Shaping a minibinder for a Porphyromonadaceae DUF5063 protein

An arginine stands out on the target, a DUF5063 domain-containing protein from Porphyromonadaceae. Its positive tip can form polar bonds, while its long carbon stem offers a surface for nonpolar side chains. We follow replacements in a 69-residue binder that covers this site. All structures and binding effects here are computed, and none has been checked by experiment.

Target sequence: MKETNAGSVYSPELIEFATVGVKFCALVEQAAAHRTTDFIDKASKVLPLLYLKTALLPPYEYSEEVDFVEEYITEESYEQVRSAVESLLGSYDSFLDARHSDMQYSDTPVGASIGECLADVYQQVGNLLGVVRQSNDRAIPQAIGRCLTYFGEYWGNRLLAAAGALHELRYSEVYRTWEEEERAED

Starting binder: EEDEEDEEDEEEENENSFFNPDDFLYKLAKKAVKSENDDDDEDIEELAEKLYKALLKYLEEFDEELGLD

Predicted starting complex, target first:
């Protein structure tokens, strides 16, 4: 009786995630090459799709104590993405986190950075894609499990925070002003 | 000494950009097809090219449906 994952390692869910994920990673790696309005428009659309495709991944188990999963995104690559997005968005990179927490008597919103949120997502997505691309197939279930564990604990919220901030920029008066300026520069 | 004779060098590892979507999707398609087909190399290449083109169409339809372009 052969319980094999060989055919299911490249499930439709993984393939769709990887297709959307590689587009996202390329987008943020090349943030400096985009017009600001183009980047905001594309990111605001790809992030919700990436969230969905991540949530649909097979829920493999992961234990930090016994499983080793390679990491491919270096601190240098993380910082390059973070700084490229920050440079593109300028002062609009900073936002107040839309999640409110009334934990005690504090109602103070938490300052956040779109570039940091996107770099956090990039690191996690890129680490899974790196395993898919470069490691043997046996590592893929553990890499999915790790990715999903941290998605639930950490970077899913970062993704949603960036998507919310980008949504507000996308439908703002300043976005319309940028569109007019970019048309005048053409 | 282990340079080697892999058929393809790691050309895509020479850039600062870690991800090139076309290269990534082609390799993904090839690995996915190989995982389900064991014995026939020529069929594997043809199937991998078909899957790769389907993934490119998926991205194009995604862009059109979402108005990204």
């Amino acid at each position: 009786m052969k319980e094999t994952n060989a055919g299911s390692v490249y499930s439709p869910e993984l393939i769709e995630f990887a297709t959307v994920g590689v587009k996202f990673c390329a987008l943020v790696e090349q943030a400096a090459a985009h017009r600001t309005t183009d980047f905001i428009d594309k990111a605001s659309k790809v992030l919700p799709l990436l969230y969905l495709k991540t949530a649909l991944l097979p829920p493999y188990e992961y234990s930090e104590e016994v499983d080793f999963v390679e990491e491919y995104i270096t601190e240098e690559s993380y910082e390059q993405v973070r700084s490229a997005v920050e440079s593109l968005l300028g002062s609009y990179d900073s936002f107040l986190d839309a999640r409110h927490s009334d934990m005690q008597y504090s109602d103070t919103p938490v300052g956040a950075s779109i570039g940091e949120c996107l770099a956090d997502v990039y690191q996690q997505v890129g680490n899974l894609l790196g395993v898919v691309r470069q490691s043997n197939d046996r590592a893929i279930p553990q890499a999915i499990g790790r990715c999903l564990t941290y998605f639930g604990e950490y970077w899913g919220n970062r993704l949603l925070a960036a998507a919310g901030a980008l949504h507000e920029l996308r439908y703002s008066e300043v976005y319309r002003t940028w569109e007019e300026e970019e048309r005048a520069e053409d | 000494e282990e340079d080697e004779e892999d058929e393809e060098d790691e050309e895509e590892e020479n850039e600062n950009s870690f991800f090139n979507p076309d290269d990534f999707l082609y390799k993904l398609a090839k690995k996915a097809v190989k995982s389900e087909n064991d014995d026939d190399d020529e069929d594997i290449e043809e199937l991998a090219e078909k899957l790769y083109k389907a993934l490119l169409k998926y991205l194009e339809e995604f862009d059109e449906e979402l108005g990204l372009d």

The arginine is the target's Arg133. The starting binder meets it with a loop and its second helix, which also reaches the target's Tyr10. The third helix lies along the target's Thr19, Lys23 and Lys45. Each step modifies the best design so far and is compared with it.

We begin with S17M, and computed binding goes up. The binder's loop trades serine's hydrogen bond to the target's Glu29 for a methionine contact with Gln80. The binder's Phe18 also loses its backbone bond to Glu29, while its Asp69 gains a salt bridge to the target's Lys42. Added burial and charge pairing may outweigh the lost bonds. Met17 is kept.

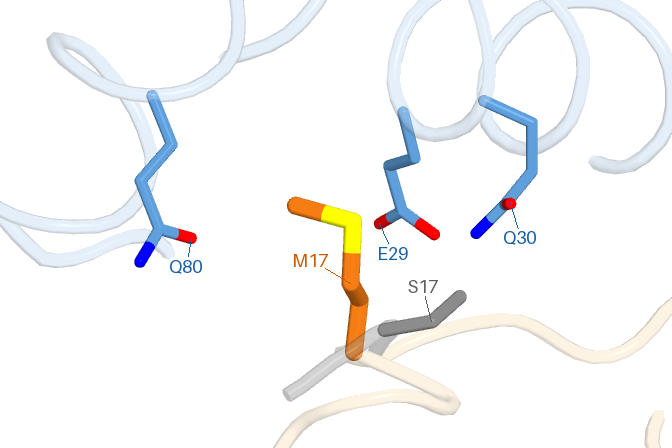
S17M near the target's Glu29, Gln30 and Gln80, with the old side chain gray, the new one orange and target residues blue. Dashes in these pictures mark polar contacts in a single prediction; the text goes by what most predictions agree on, which may be fewer bonds.

Next come F18L and A32I, which together increase predicted affinity. The binder's Leu18 keeps the backbone hydrogen bond to the target's Arg133 and restores the one to Glu29. On the second helix, the bulkier Ile32 reaches the target's Ile15 as well as Tyr10, a good nonpolar match. The binder's Met17 now rests against the target's Ala26 and Gln30. Both replacements carry forward, with the credit undivided.

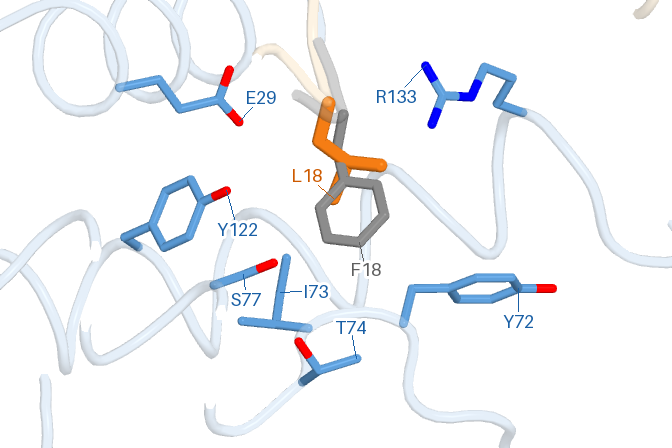
F18L among the target's Glu29, Tyr72, Ile73 and Arg133.

With N20H and K31R, computed binding stays about level. Binder position 20 only grazes the target's Val22 either way. Arg31, like the lysine, forms a salt bridge with the target's Asp137 and hydrogen bonds to the backbone of Val132 and Ser135. Either long, positive side chain seems to serve, and neither replacement is adopted.

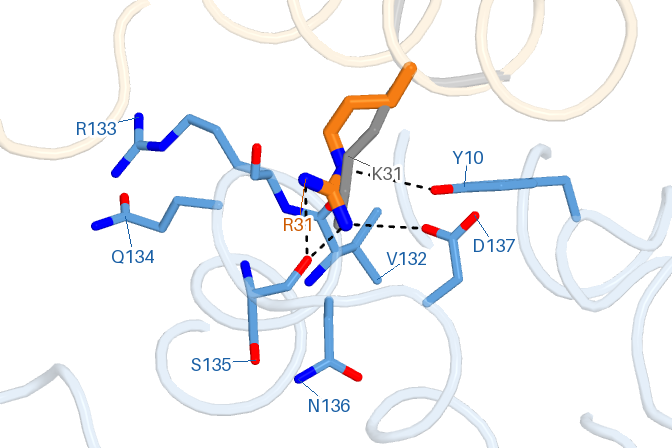
K31R beside the target's Tyr10, Val132, Ser135 and Asp137.

L28Y sharply decreases predicted affinity. The second-helix leucine touches the target's Tyr10, and tyrosine adds Ile15, Ala18 and Val132. These extra contacts do not explain the loss, though a rigid ring with a polar hydroxyl may fit this nonpolar space poorly. Leu28 stays.

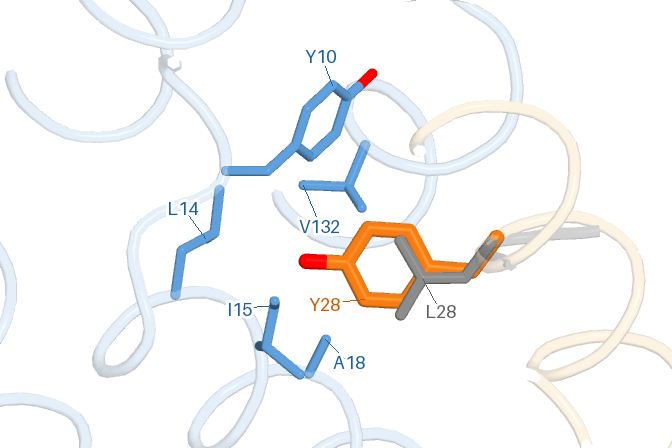
L28Y among the target's Tyr10, Ile15, Ala18 and Val132.

Computed binding goes down with K31E. The binder loses its salt bridge to the target's Asp137 and its hydrogen bonds to the backbone of Val131, Val132 and Ser135, leaving the glutamate merely touching Ser135. A carboxylate cannot donate to backbone carbonyls and should repel Asp137, which would explain why arginine is tolerated here. Lys31 remains.

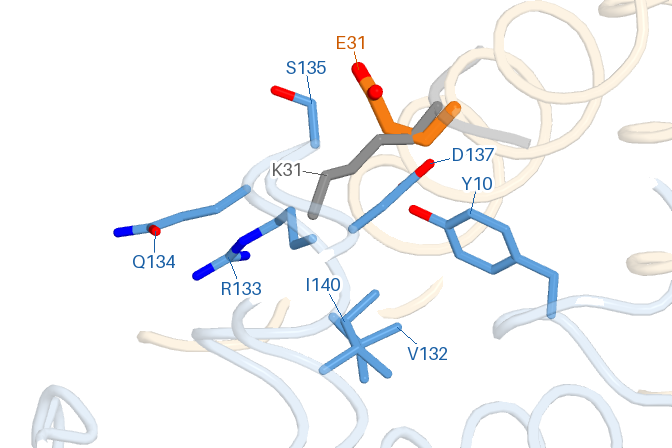
K31E near the target's Val132, Ser135 and Asp137.

The pair F24I and L68I brings a large decrease in predicted affinity. Beforehand, the binder's Phe24 lies against the target's Ala18, Val22, Leu129 and Arg133, and Leu68, in the tail, against Lys42 and Val46. The variant cannot be placed reliably, so its contacts are unknown. Losing the ring is a plausible cause, but either replacement could contribute, and both are dropped.

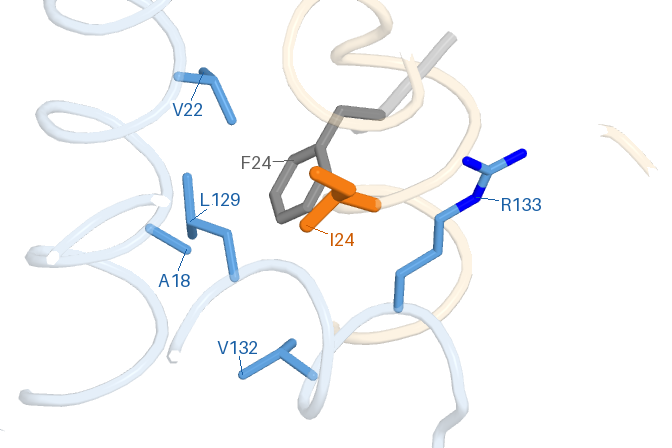
F24I with the target's Ala18, Val22, Leu129 and Arg133.

On making L18A, we see computed binding go down. The binder's backbone hydrogen bonds to the target's Glu29 and Arg133 disappear, and alanine only brushes Glu29. Alanine has the same backbone groups, so the larger side chain probably helps hold the loop where those bonds can form. Leu18 is retained.

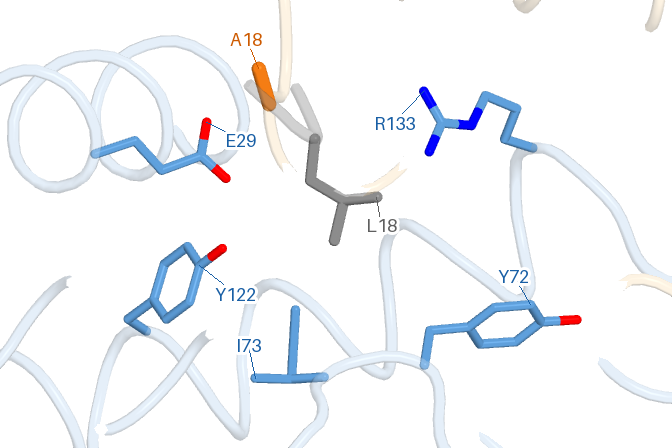
L18A near the target's Glu29, Tyr122 and Arg133.

Predicted affinity decreases when L18V accompanies I32E. The binder's Val18 preserves both backbone bonds, and Glu32 still touches the target's Tyr10 and Ile15, but the binder's Lys27 loses contact with the target's Arg133. A charge against nonpolar neighbors may be costly, as may the shorter loop side chain. We cannot separate them, and keep neither.

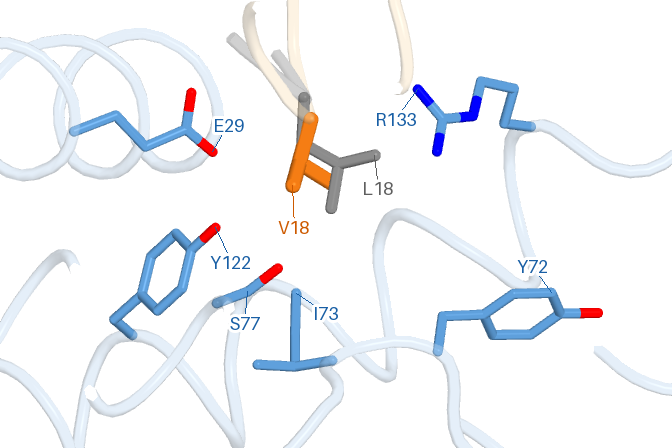
L18V near the target's Glu29, Ile73 and Arg133.

F19R sends computed binding steeply down. In the binder's loop, Phe19 fills a hollow formed by the target's Val22, Cys25, Gly126, Leu129 and Arg133, while its backbone bonds to Glu29. No dependable arrangement emerges for the variant. Arginine would presumably bring a charge into a largely nonpolar space, beside another positive charge. Phe19 stays.

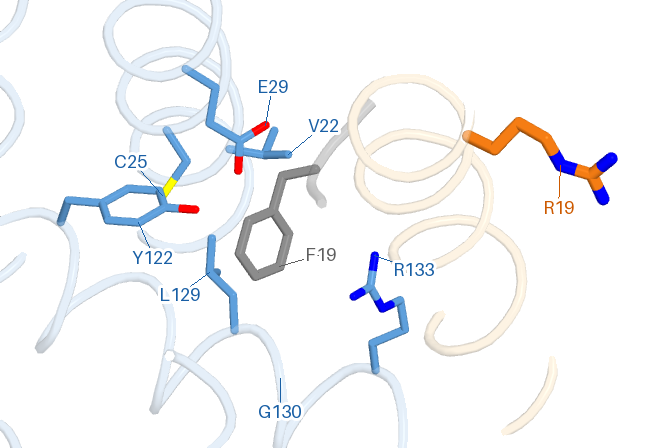
F19R laid onto the earlier design's pose, with the target's Val22, Cys25, Leu129 and Arg133.

Combining F19A with L25F decreases predicted affinity greatly. The binder's Ala19 leaves the hollow for the target's Glu29 and Gln30, and its Leu18 shifts toward Cys25 and Leu129. On the second helix, Phe25 meets the target's Thr19 and Val22, where leucine only skimmed Thr19. The loop appears to rearrange without making up for its missing ring, although the effects are entangled. Both replacements are discarded.

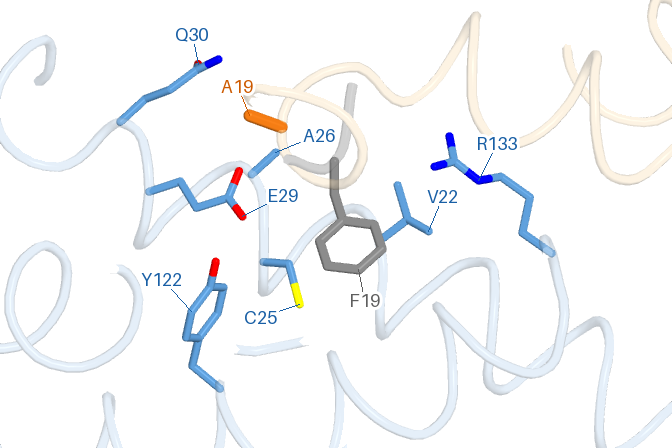
F19A with the target's Cys25, Glu29, Gln30 and Arg133.

After S35Y and F62Q, computed binding goes up. Where serine touches only the target's Tyr10, the binder's Tyr35 spreads across Ser8, Val9, Tyr10 and Asp137. On the third helix, Gln62 keeps contact with the target's Leu49 and adds a hydrogen bond to Lys23. Broader coverage and a polar partner for lysine could each help. Both enter the best design so far.

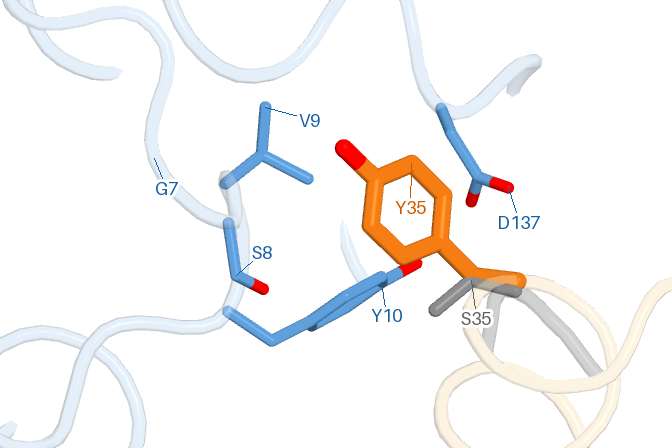
S35Y alongside the target's Ser8, Val9, Tyr10 and Asp137.

For F19T, the decrease in predicted affinity is large. The binder's threonine touches the target's Val22 and Cys25 and hydrogen bonds to Glu29, but misses Gly126, Leu129 and Arg133. Together with the arginine and alanine variants, this suggests that the hollow needs nonpolar bulk. Phe19 is kept.

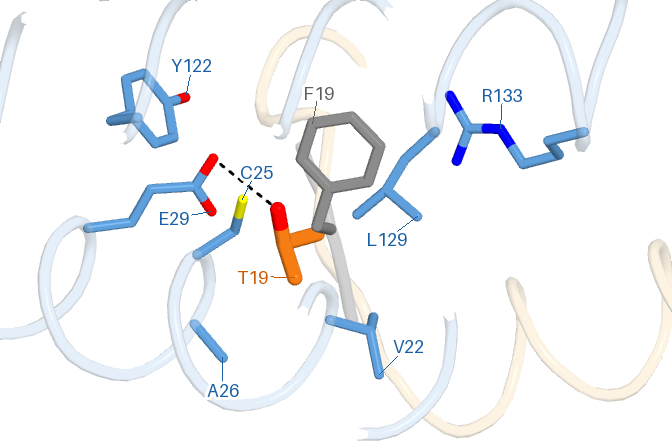
F19T among the target's Val22, Cys25, Glu29 and Leu129.

E15D with M17Y leaves computed binding essentially unchanged. Binder position 15, on the first helix, has no lasting contact as either acid. Tyr17 lies against the target's Glu29 and Gln30, whereas methionine meets Ala26 and Gln30. This surface seems to accept either large side chain. Neither replacement carries forward.

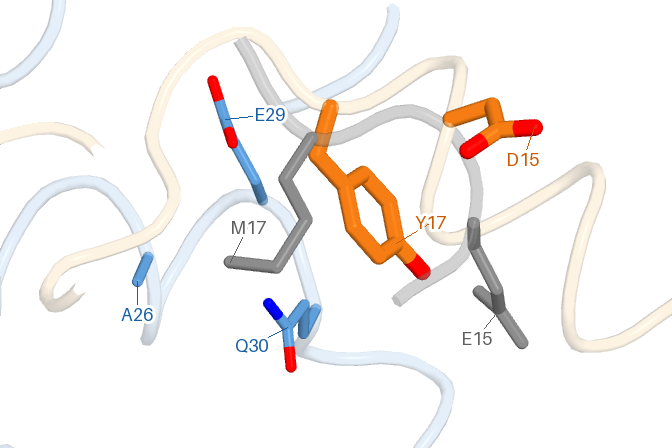
M17Y, made with E15D, near the target's Ala26, Glu29 and Gln30.

Predicted affinity increases with L59Y. This third-helix position keeps the target's Thr19 and Lys23, and now adds Val22 and a backbone hydrogen bond to Lys23, although the binder's Gln62 loses its own bond to that lysine. The broad ring probably covers the target helix more fully than leucine. Tyr59 joins the best design so far.

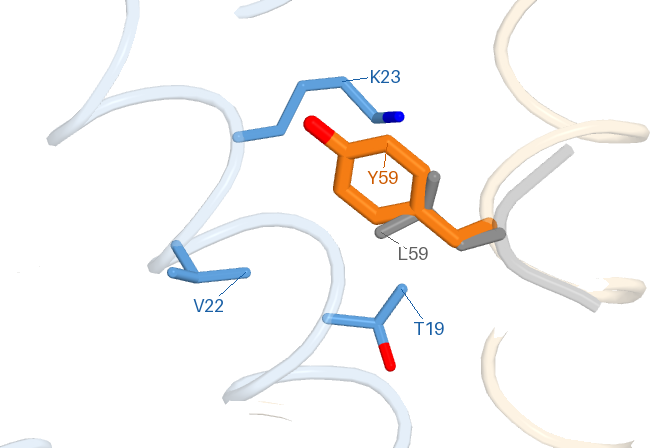
L59Y against the target's Thr19, Val22 and Lys23.

F24L makes computed binding go down. The binder's leucine keeps the target's Arg133 and finds Val132, but gives up Ala18, Val22 and Leu129. The binder's Phe19 also loses its backbone bond to the target's Glu29. As the isoleucine variant hinted, a smaller aliphatic side chain seems unable to span this patch. Phe24 remains.

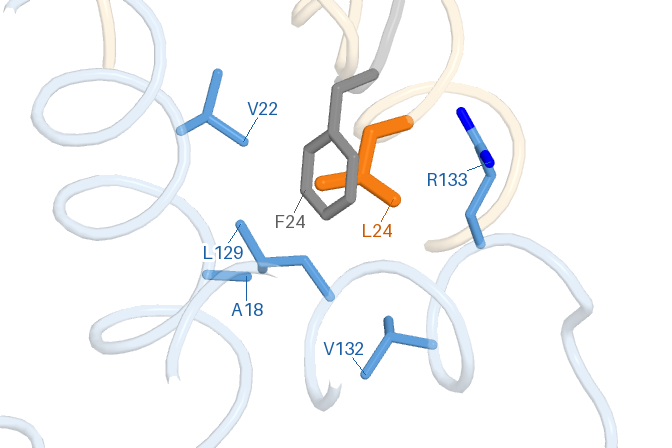
F24L among the target's Ala18, Val22, Leu129, Val132 and Arg133.

Together, M17T and L25N decrease predicted affinity. The binder's Thr17 exchanges the target's Ala26 for Glu29 while keeping Gln30, and Asn25 loses leucine's faint contact with the target's Thr19. Both reduce nonpolar surface, so either may be responsible. Neither is kept.

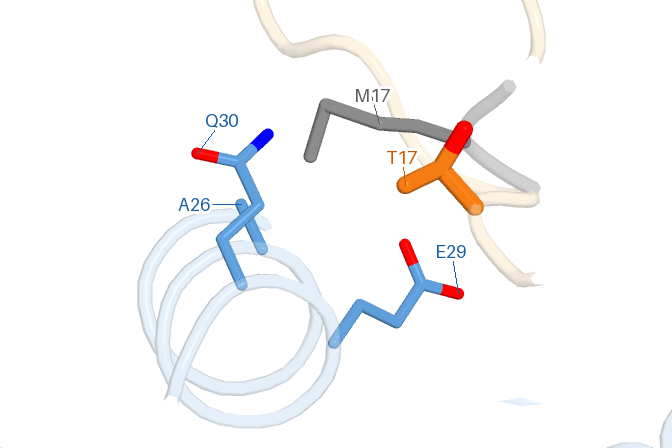
M17T beside the target's Ala26, Glu29 and Gln30.

L66Y produces no clear change in computed binding. This third-helix position keeps its backbone hydrogen bond to the target's Lys45. The ring gains the target's Leu49 just as the binder's Gln62 loses it, so the changes may cancel. Leu66 stays.

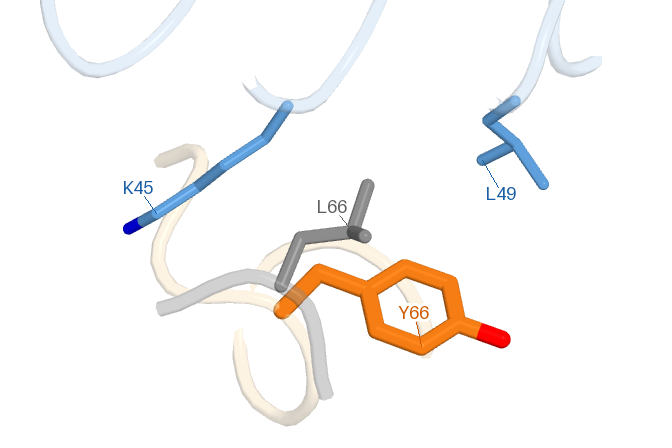
L66Y near the target's Lys45 and Leu49.

The best design overall carries S17M, F18L, A32I, S35Y, L59Y and F62Q. Its interface is modeled with confidence, and its predicted affinity is far above that of the start.

Final binder: EEDEEDEEDEEEENENMLFNPDDFLYKLAKKIVKYENDDDDEDIEELAEKLYKALLKYYEEQDEELGLD

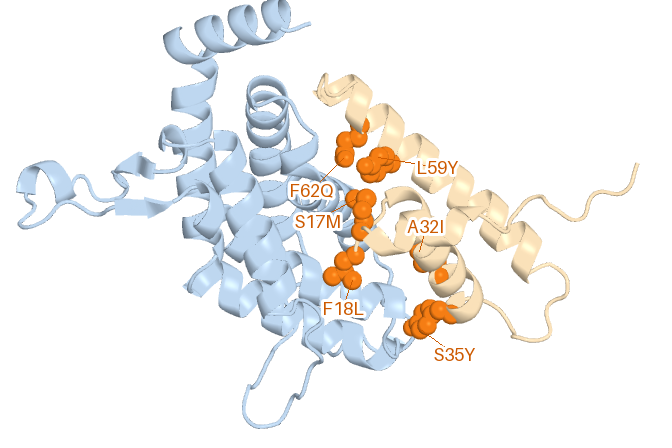
The final complex, with the target pale blue, the binder pale orange and side chains that differ from the start as orange spheres.

For this target, the predictions favor phenylalanine at binder positions 19 and 24, covering the nonpolar surface around the target's Leu129 and the stem of Arg133. They favor leucine at 18, where the binder's backbone bonds to the target's Glu29 and Arg133, and a large side chain such as methionine at 17. Position 31 calls for a long, positive hydrogen-bond donor facing the target's Asp137 and nearby backbone. Leucine suits 28, and tyrosine suits 59, over the target's Thr19, Val22 and Lys23. Support for the binder's Ile32, Tyr35 and Gln62 comes only from paired replacements.

The predictions argue against small or charged side chains at binder position 19, smaller ones at 24, alanine at 18 and an acid at 31. They also discourage tyrosine at 28, where touching more of the target comes with much weaker computed binding.